Interviewer: What is the target?

Designer: A BolA family transcriptional regulator from unclassified Gammaproteobacteria, possibly just one domain of it. The binder is a nanobody.

Interviewer: The target sequence is MNDGDLIRERLLQAFAPTYLQVIDESEQHIGHAGYQGGGKHFAIMIASEAFKDLDRVSIHRKIYAVLSDRMPHAIHALRITVIKD

The starting nanobody is QVQLVESGGGVVQTGDSLMLSCTVSGHTSSVFLLGWFRQTPRKQREFVAAIYISTGVPIYGNSVKGRFTVSRDNAKNMVYLRMNSLKPEDTAVYFCAVKTNRDVYVRNPGEYDYWGQGTQVTVSS

A model of the two together, with the target as the first chain:
């Protein structure tokens, strides 16, 4: 199971999203000054009823908590976009 | 290629329960998400419920939440929609549909790759 599939499976379990895209953006960051070559960059676009009435900081915190054991060594950076579905 | 056959539709009374089945055949290991949609003559297909096949996690439309339950039996390649507390407003043709691409837009019928023929559910007062 690659890291993108792992992220997807965990987010499905945790939030039952109505929209979910997980995009591996690691190649866009090869050669970037902060890129160390050991961890991957992912973009997450997500909508969930679980986020109803939560502010953006709370939503980001919940997503990071689901993935925290894989950071920073496997997952170096997350770009999170919360979508209204 | 995936084939879908709905069954279990019929005529029932307000307040009754009914269970629909969707039998999935063909390349069943490619199925990522199975959704239930319904359509009345007036309009567009409405999202009813969906289930992620690998995890069994369900998603419900607002109009059916608390009344309908979606479940799966992966050994039989079947997904079920149990409809409780049926109302005349639930009268529609019900379709099951499958998405094999893992980019998830659960409520959008245009994102589903394979569709069944539909089964009629009629709820009389």
């Amino acid at each position: 199971m690659n890291d993108g599939d792992l992220i997807r499976e965990r987010l499905l379990q945790a939030f039952a999203p109505t929209y979910l895209q997980v995009i591996d953006e690691s190649e866009q960051h090869i050669g970037h000054a902060g890129y160390q070559g050991g961890g991957k960059h992912f973009a997450i676009m997500i909508a969930s009823e679980a986020f109803k009435d939560l502010d953006r900081v709370s939503i980001h915190r919940k997503i990071y908590a689901v993935l925290s054991d894989r950071m920073p060594h496997a997952i170096h950076a997350l770009r999170i976009t919360v979508i209204k579905d | 290629q995936v084939q879908l056959v709905e069954s279990g539709g019929g005529v029932v009374q307000t307040g009754d329960s009914l269970m629909l089945s969707c039998t999935v055949s063909g390349h069943t290991s490619s199925v990522f998400l199975l959704g239930w949609f319904r359509q009345t003559p007036r309009k567009q297909r409405e999202f009813v419920a969906a289930i992620y096949i690998s995890t069994g996690v369900p998603i419900y439309g607002n109009s059916v939440k608390g009344r309908f339950t979606v479940s799966r039996d992966n050994a039989k390649n079947m997904v079920y929609l149990r409809m409780n507390s049926l109302k005349p407003e639930d009268t529609a043709v019900y379709f099951c549909a499958v998405k094999t691409n893992r980019d998830v837009y659960v409520r959008n019928p245009g994102e589903y790759d394979y569709w069944g023929q539909g089964t009629q559910v009629t709820v009389s007062s």

Where is the site?

Designer: It spans a target helix carrying Asp5, Arg8, Glu9, Leu12 and Gln13, a loop with Ala16 and Pro17, and a strand from Thr18 to Val22. Numbering is sequential along each chain, with no antibody scheme. All structures and effects here are computed predictions, not measurements. Each variant is built on the incumbent, the best design so far, and compared with it.

Interviewer: Assess whether Y105R with R107S damages predicted binding.

Designer: It does; predicted binding suffers. In the binder's CDR3, Tyr105 lies against target Tyr19, while Arg107 touches target Thr18 and forms a salt bridge with Glu49. The variant has no reliable placement. Losing either the ring or the charge pair could explain that.

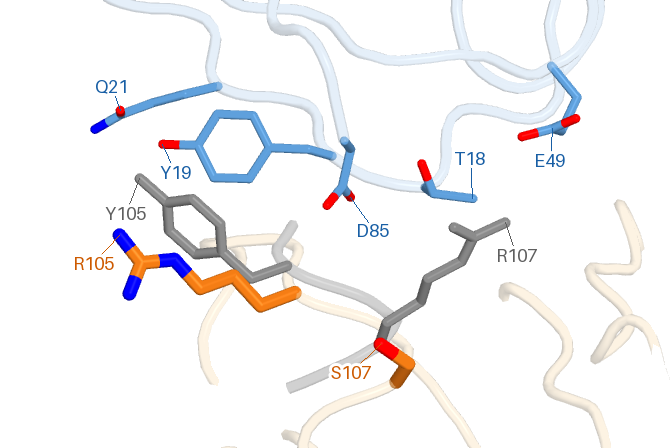
Y105R and R107S near target Thr18, Tyr19 and Glu49, with old side chains gray, new ones orange and target residues blue. Only one of the repeated predictions is pictured each time, with dashes for its possible hydrogen bonds; the text goes by what most predictions agree on, which may be fewer bonds.

Interviewer: Up, down or flat: predicted binding after Y52F and V57W?

Designer: Down, with the docking uncertain. In CDR2, Tyr52 rests on target Leu12 and hydrogen-bonds to the Pro17 backbone, and Val57 meets target Gln13 and Ala16. Phenylalanine lacks the donating hydroxyl, and tryptophan may be too bulky at 57.

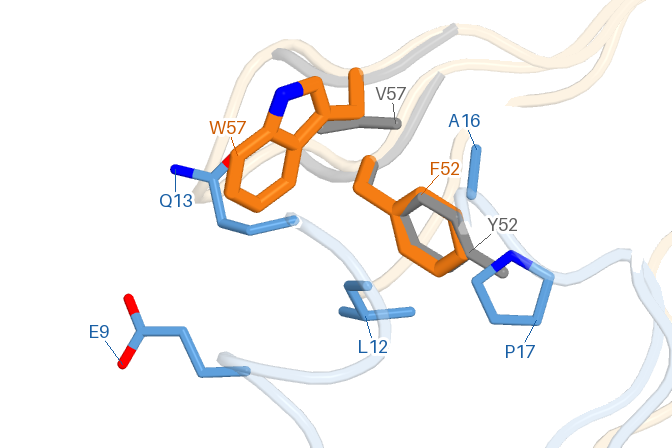
Y52F and V57W, overlaid on the incumbent's pose, near target Leu12, Gln13, Ala16 and Pro17.

Interviewer: After V106L and R107E, is the binder predicted to attach better?

Designer: No, less well, and its position is unresolved. CDR3's Val106 touches target Thr18 and pairs with it backbone to backbone. Leucine might fit awkwardly there, while glutamate at 107 would face target Glu49 with the same charge.

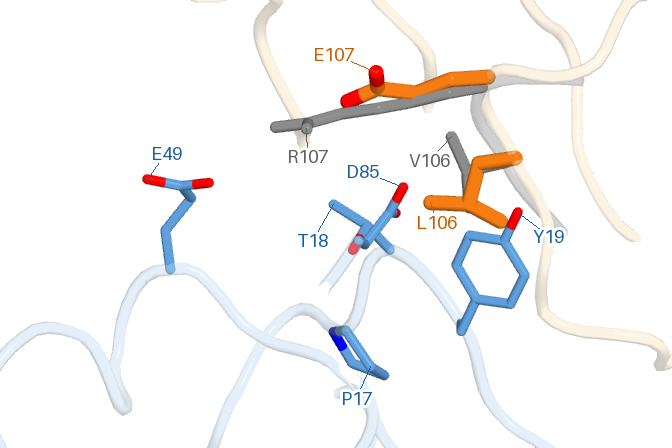
V106L and R107E, overlaid on the incumbent's pose, near target Thr18 and Glu49.

Interviewer: Do Y52A and V104H damage predicted binding?

Designer: They do, and no dependable complex emerges. CDR3's Val104 sits against target Tyr19 and Leu20, with a backbone hydrogen bond to Leu20. Histidine is larger and more polar, and alanine at 52 gives up both ring and hydroxyl. Either could be responsible.

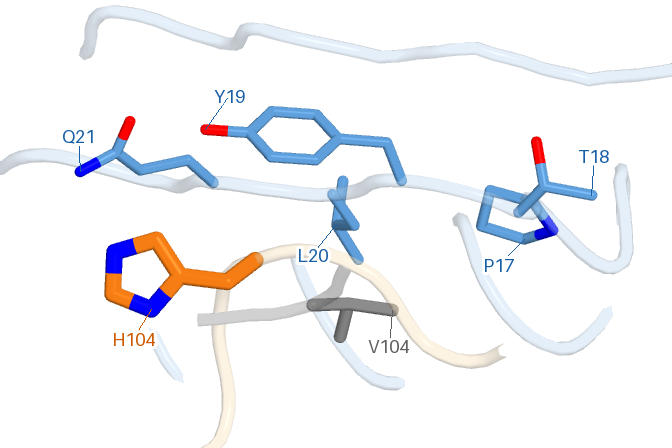
V104H beside target Tyr19, Leu20 and Gln21.

Interviewer: Which way does predicted binding go after F32W and Y52W?

Designer: It stays about flat, so the incumbent remains. CDR1's Phe32 leans on target Leu12, whereas Trp32 only grazes Arg8. Trp52 keeps the Leu12 contact and the Pro17 hydrogen bond, presumably through its ring NH. Binder Thr55 gains contact with target Glu9 and Leu12, and Asp103 hydrogen-bonds to target Gln21, but Val104 loses its hold on the strand. These changes may cancel.

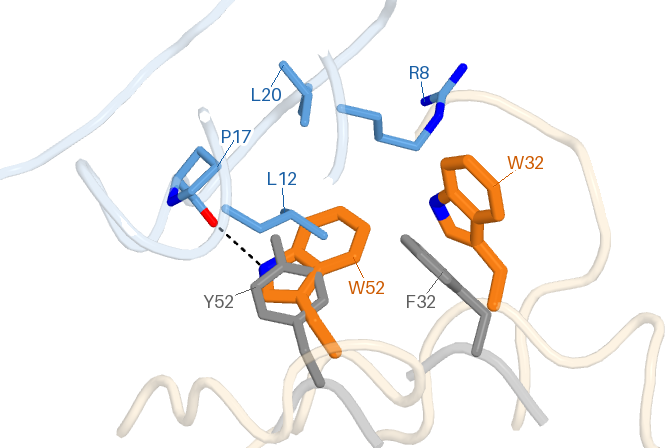
F32W and Y52W near target Arg8, Leu12 and Pro17.

Interviewer: Is attachment predicted to improve with F32Y and R102K?

Designer: Yes, and this variant becomes the incumbent. Tyr32 only brushes target Arg8 and Leu12. In CDR3, Lys102 does what arginine does, forming a salt bridge with target Asp5 while lying against the like-charged Arg8. Binder Val104 loosens from target Tyr19 and Leu20. These contacts don't explain the gain.

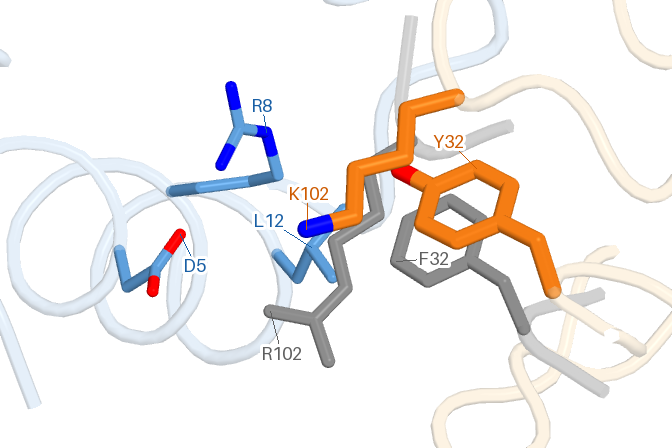
F32Y and R102K near target Asp5, Arg8 and Leu12.

Interviewer: Assess whether D103F with V106L harms predicted binding.

Designer: It does. CDR3's Asp103 hydrogen-bonds to target Gln21 in the incumbent; phenylalanine touches Gln21 and Tyr19 but cannot make that bond. Leu106 keeps valine's contacts with target Thr18, and binder Val104 settles back against the strand. The added packing may not repay the lost polar contact, though leucine could share the blame.

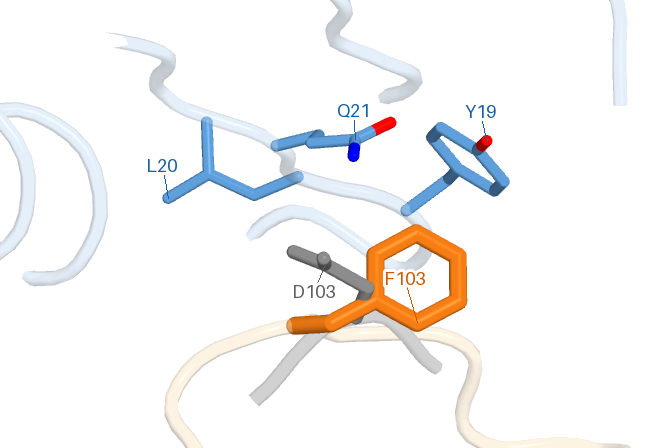
D103F beside target Tyr19, Leu20 and Gln21.

Interviewer: Up, down or flat in the prediction after I59E and V104T?

Designer: Far down, without a credible docking. CDR2's Ile59 covers target Ala16 and Thr18, and Val104 lightly touches the target strand. Both substitutions put polar groups in place of hydrocarbon, which is probably costly if they end up buried without partners.

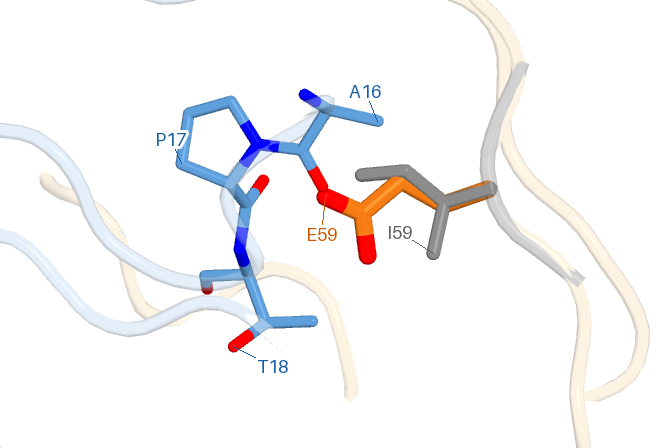
I59E, overlaid on the incumbent's pose, near target Ala16, Pro17 and Thr18.

Interviewer: With K102R and R107F, is the binder expected to attach better?

Designer: No, far less well, and its placement is uncertain. Arginine at 102 already pairs with target Asp5 in the starting design. That makes R107F the likelier cause, since phenylalanine cannot keep the salt bridge to target Glu49, but it isn't tested alone.

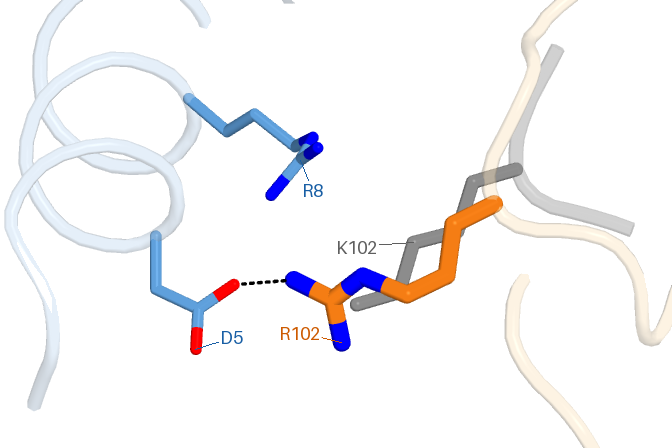
K102R near target Asp5 and Arg8.

Interviewer: Do K102Q and V104F damage predicted binding?

Designer: They do, severely, leaving no trustworthy arrangement. Glutamine removes the charge that pairs with target Asp5, and phenylalanine brings a large ring to where valine skims target Thr18, Tyr19 and Leu20. Lost attraction and crowding are both plausible.

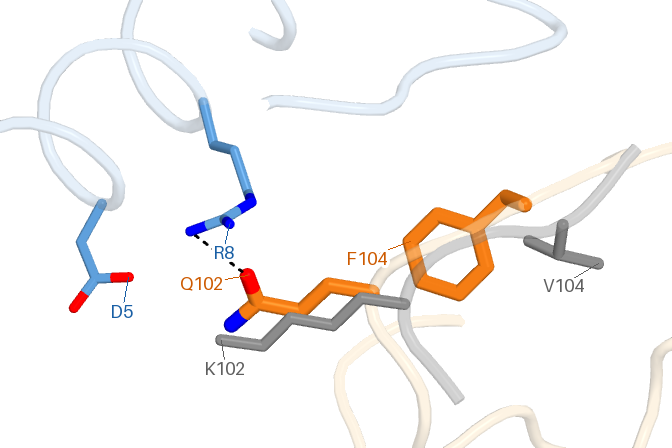
K102Q and V104F, with target Asp5 and Arg8.

Interviewer: And P58K with E111Q: predicted up, down or flat?

Designer: Up, and both are carried forward. Position 58 in CDR2 just grazes target Ala16 before and after, and 111 in CDR3 makes no lasting contact either way. Elsewhere, binder Tyr105 reaches target Ile83, and Arg107 gains a salt bridge and a hydrogen bond to the backbone of target Asp85. The effect looks indirect, perhaps through loop shape or a more positive charge near an acidic surface.

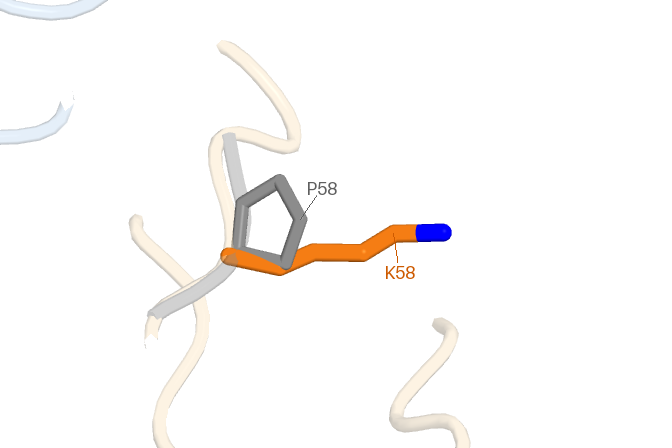
P58K, with no target residue close enough to be drawn.

Interviewer: Is attachment predicted to be better after T55V and V104R?

Designer: No, far worse, with no settled binding position. CDR2's Thr55 lightly touches target Glu9, Leu12 and Gln13, and valine is similar in size but nonpolar. Arginine at 104 is the more drastic change, putting a long, charged side chain beside the target strand, though this pair cannot separate the two.

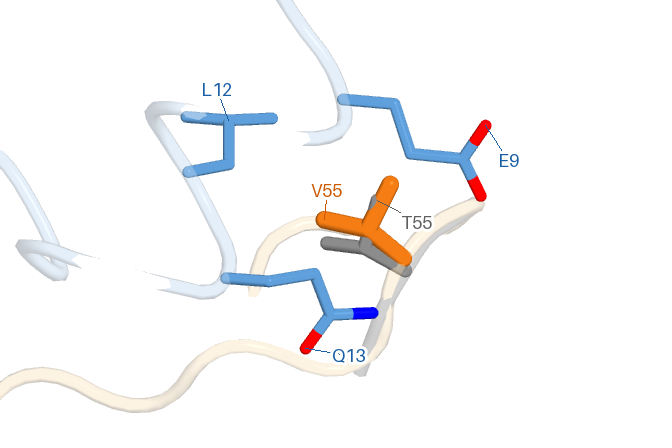
T55V, overlaid on the incumbent's pose, near target Glu9, Leu12 and Gln13.

Interviewer: Assess whether Y52M with V104Y damages predicted binding.

Designer: It does, heavily, and the complex is unresolved. Methionine could cover target Leu12 but cannot donate tyrosine's hydrogen bond to Pro17. Tyrosine at 104 again puts a bulky ring by the target strand. Either may be enough.

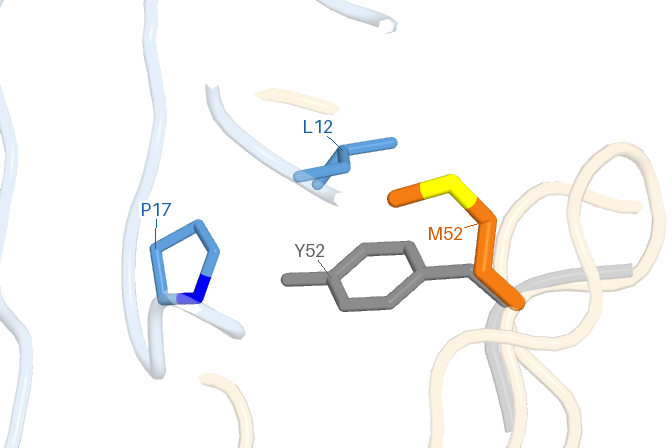
Y52M, overlaid on the incumbent's pose, near target Leu12 and Pro17.

Interviewer: Where does predicted binding go with Y52L and Y105F?

Designer: Far down, with no reliable docking. Leucine also lacks a donor for target Pro17. Binder Tyr105 now lies against target Tyr19, Ile83 and Asp85, and phenylalanine keeps its ring but drops the hydroxyl. The pattern at 52 suggests the donor matters, although every substitution there comes with a second one.

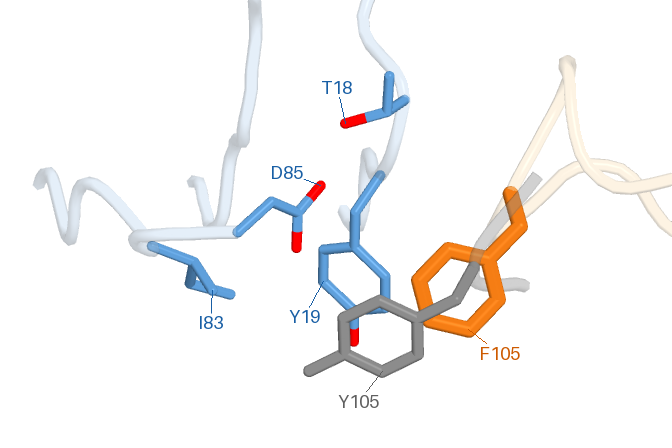
Y105F near target Tyr19, Ile83 and Asp85.

Interviewer: After T55V and R107K, is the binder predicted to attach better?

Designer: Yes, and this is the new incumbent. Val55 sits firmly against target Glu9 and Leu12, which threonine only brushes. Lys107 stays positive but merely grazes target Thr18 and Glu49, giving up arginine's salt bridges to Glu49 and Asp85, and binder Tyr105 leaves target Ile83. Better nonpolar contact with the helix may outweigh those losses. Evidently the salt bridges at 107 are dispensable here.

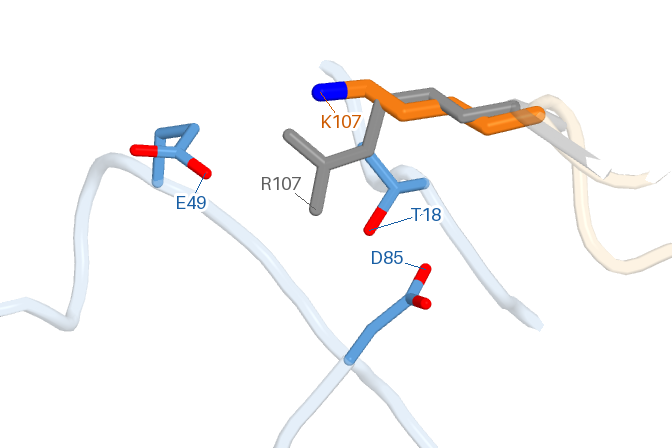
R107K near target Thr18, Glu49 and Asp85.

Interviewer: Does V104R by itself damage predicted binding?

Designer: It does, greatly. Like valine, arginine only skims target Thr18, Tyr19 and Leu20; it also reaches Gln21 but finds no salt bridge. This loss belongs to position 104 alone, and it suggests the same substitution accounts for the earlier drop alongside T55V. Perhaps only a compact, nonpolar side chain lets the loop lie properly along the strand.

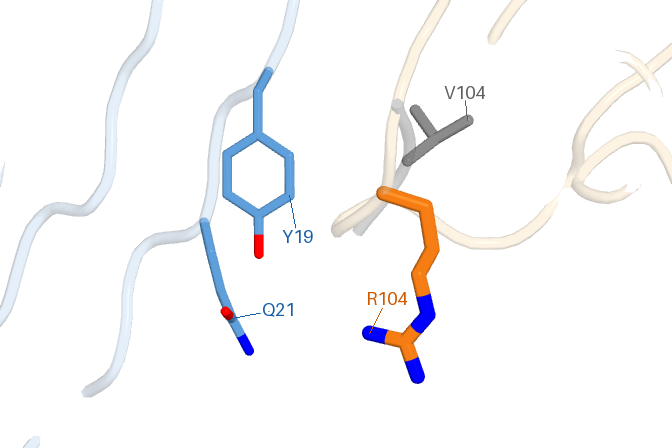
V104R beside target Tyr19 and Gln21.

Interviewer: Up, down or flat: predicted binding after K99Q?

Designer: Up, so it is kept. Neither lysine nor glutamine at this CDR3 position touches the target consistently. Yet binder Asp103 gains a salt bridge with target Arg8 and a hydrogen bond to the Val22 backbone, and Val104 regains its backbone bond with target Leu20. Binder Tyr32 leaves Arg8, and Lys102's charge is no longer close to it. Removing the charge at 99 probably lets the loop settle differently.

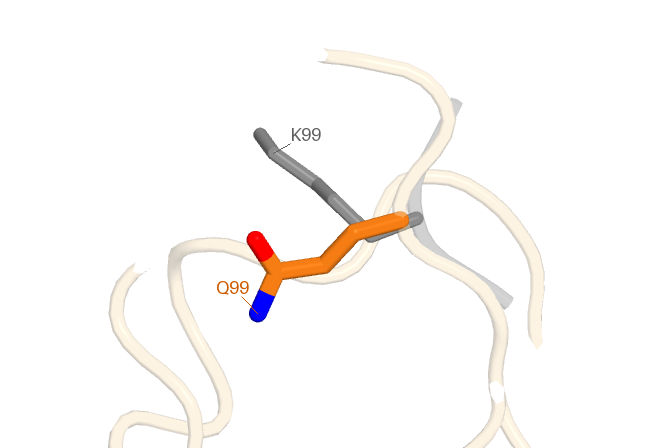
K99Q, with no target residue close enough to be drawn.

Interviewer: Which design is best overall?

Designer: That last variant, carrying F32Y, T55V, P58K, K99Q, R102K, R107K and E111Q. Its modelled interface is confident, and it is predicted to bind far better than the start.

Its sequence is QVQLVESGGGVVQTGDSLMLSCTVSGHTSSVYLLGWFRQTPRKQREFVAAIYISVGVKIYGNSVKGRFTVSRDNAKNMVYLRMNSLKPEDTAVYFCAVQTNKDVYVKNPGQYDYWGQGTQVTVSS

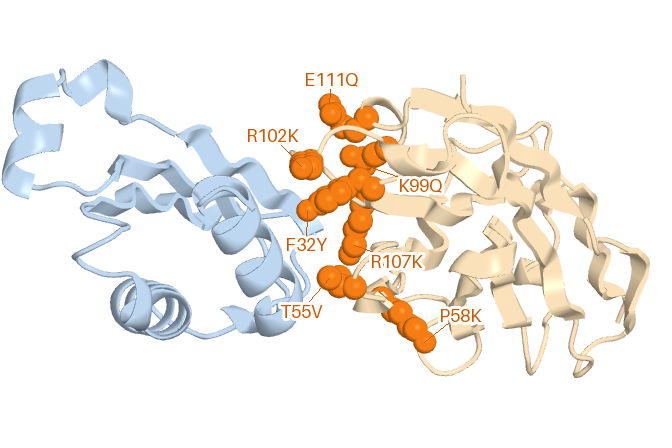
The whole final complex, with the target pale blue, the binder pale orange and side chains that differ from the start as orange spheres.

Interviewer: What does this target want from a binder?

Designer: The predictions favor a largely nonpolar CDR2 against the target's helix and loop: Val55 on Glu9, Leu12 and Gln13, Val57 on Gln13 and Ala16, and Ile59 on Ala16 and Thr18. Binder position 52 appears to need a ring that covers target Leu12 and donates a hydrogen bond to Pro17, as tyrosine and tryptophan do.

In CDR3, they favor a positive residue at 102 for target Asp5, and aspartate at 103 for target Arg8, Gln21 and Val22. Binder Val104 and Val106 pair backbone to backbone with target Leu20 and Thr18, with Tyr105 between them on target Tyr19. Position 107 seems to prefer a positive charge, even without a firm salt bridge. Positions off the interface also count, as glutamine at 99 shows.

The clearest thing to avoid is arginine at 104, and every other larger or more polar replacement there also belongs to a variant predicted to bind worse. On weaker evidence, from paired substitutions, avoid losing the donor at 52, adding bulk at 57 or 106, putting an acid at 59, replacing Asp103 or Tyr105, or removing the positive charge at 102 or 107.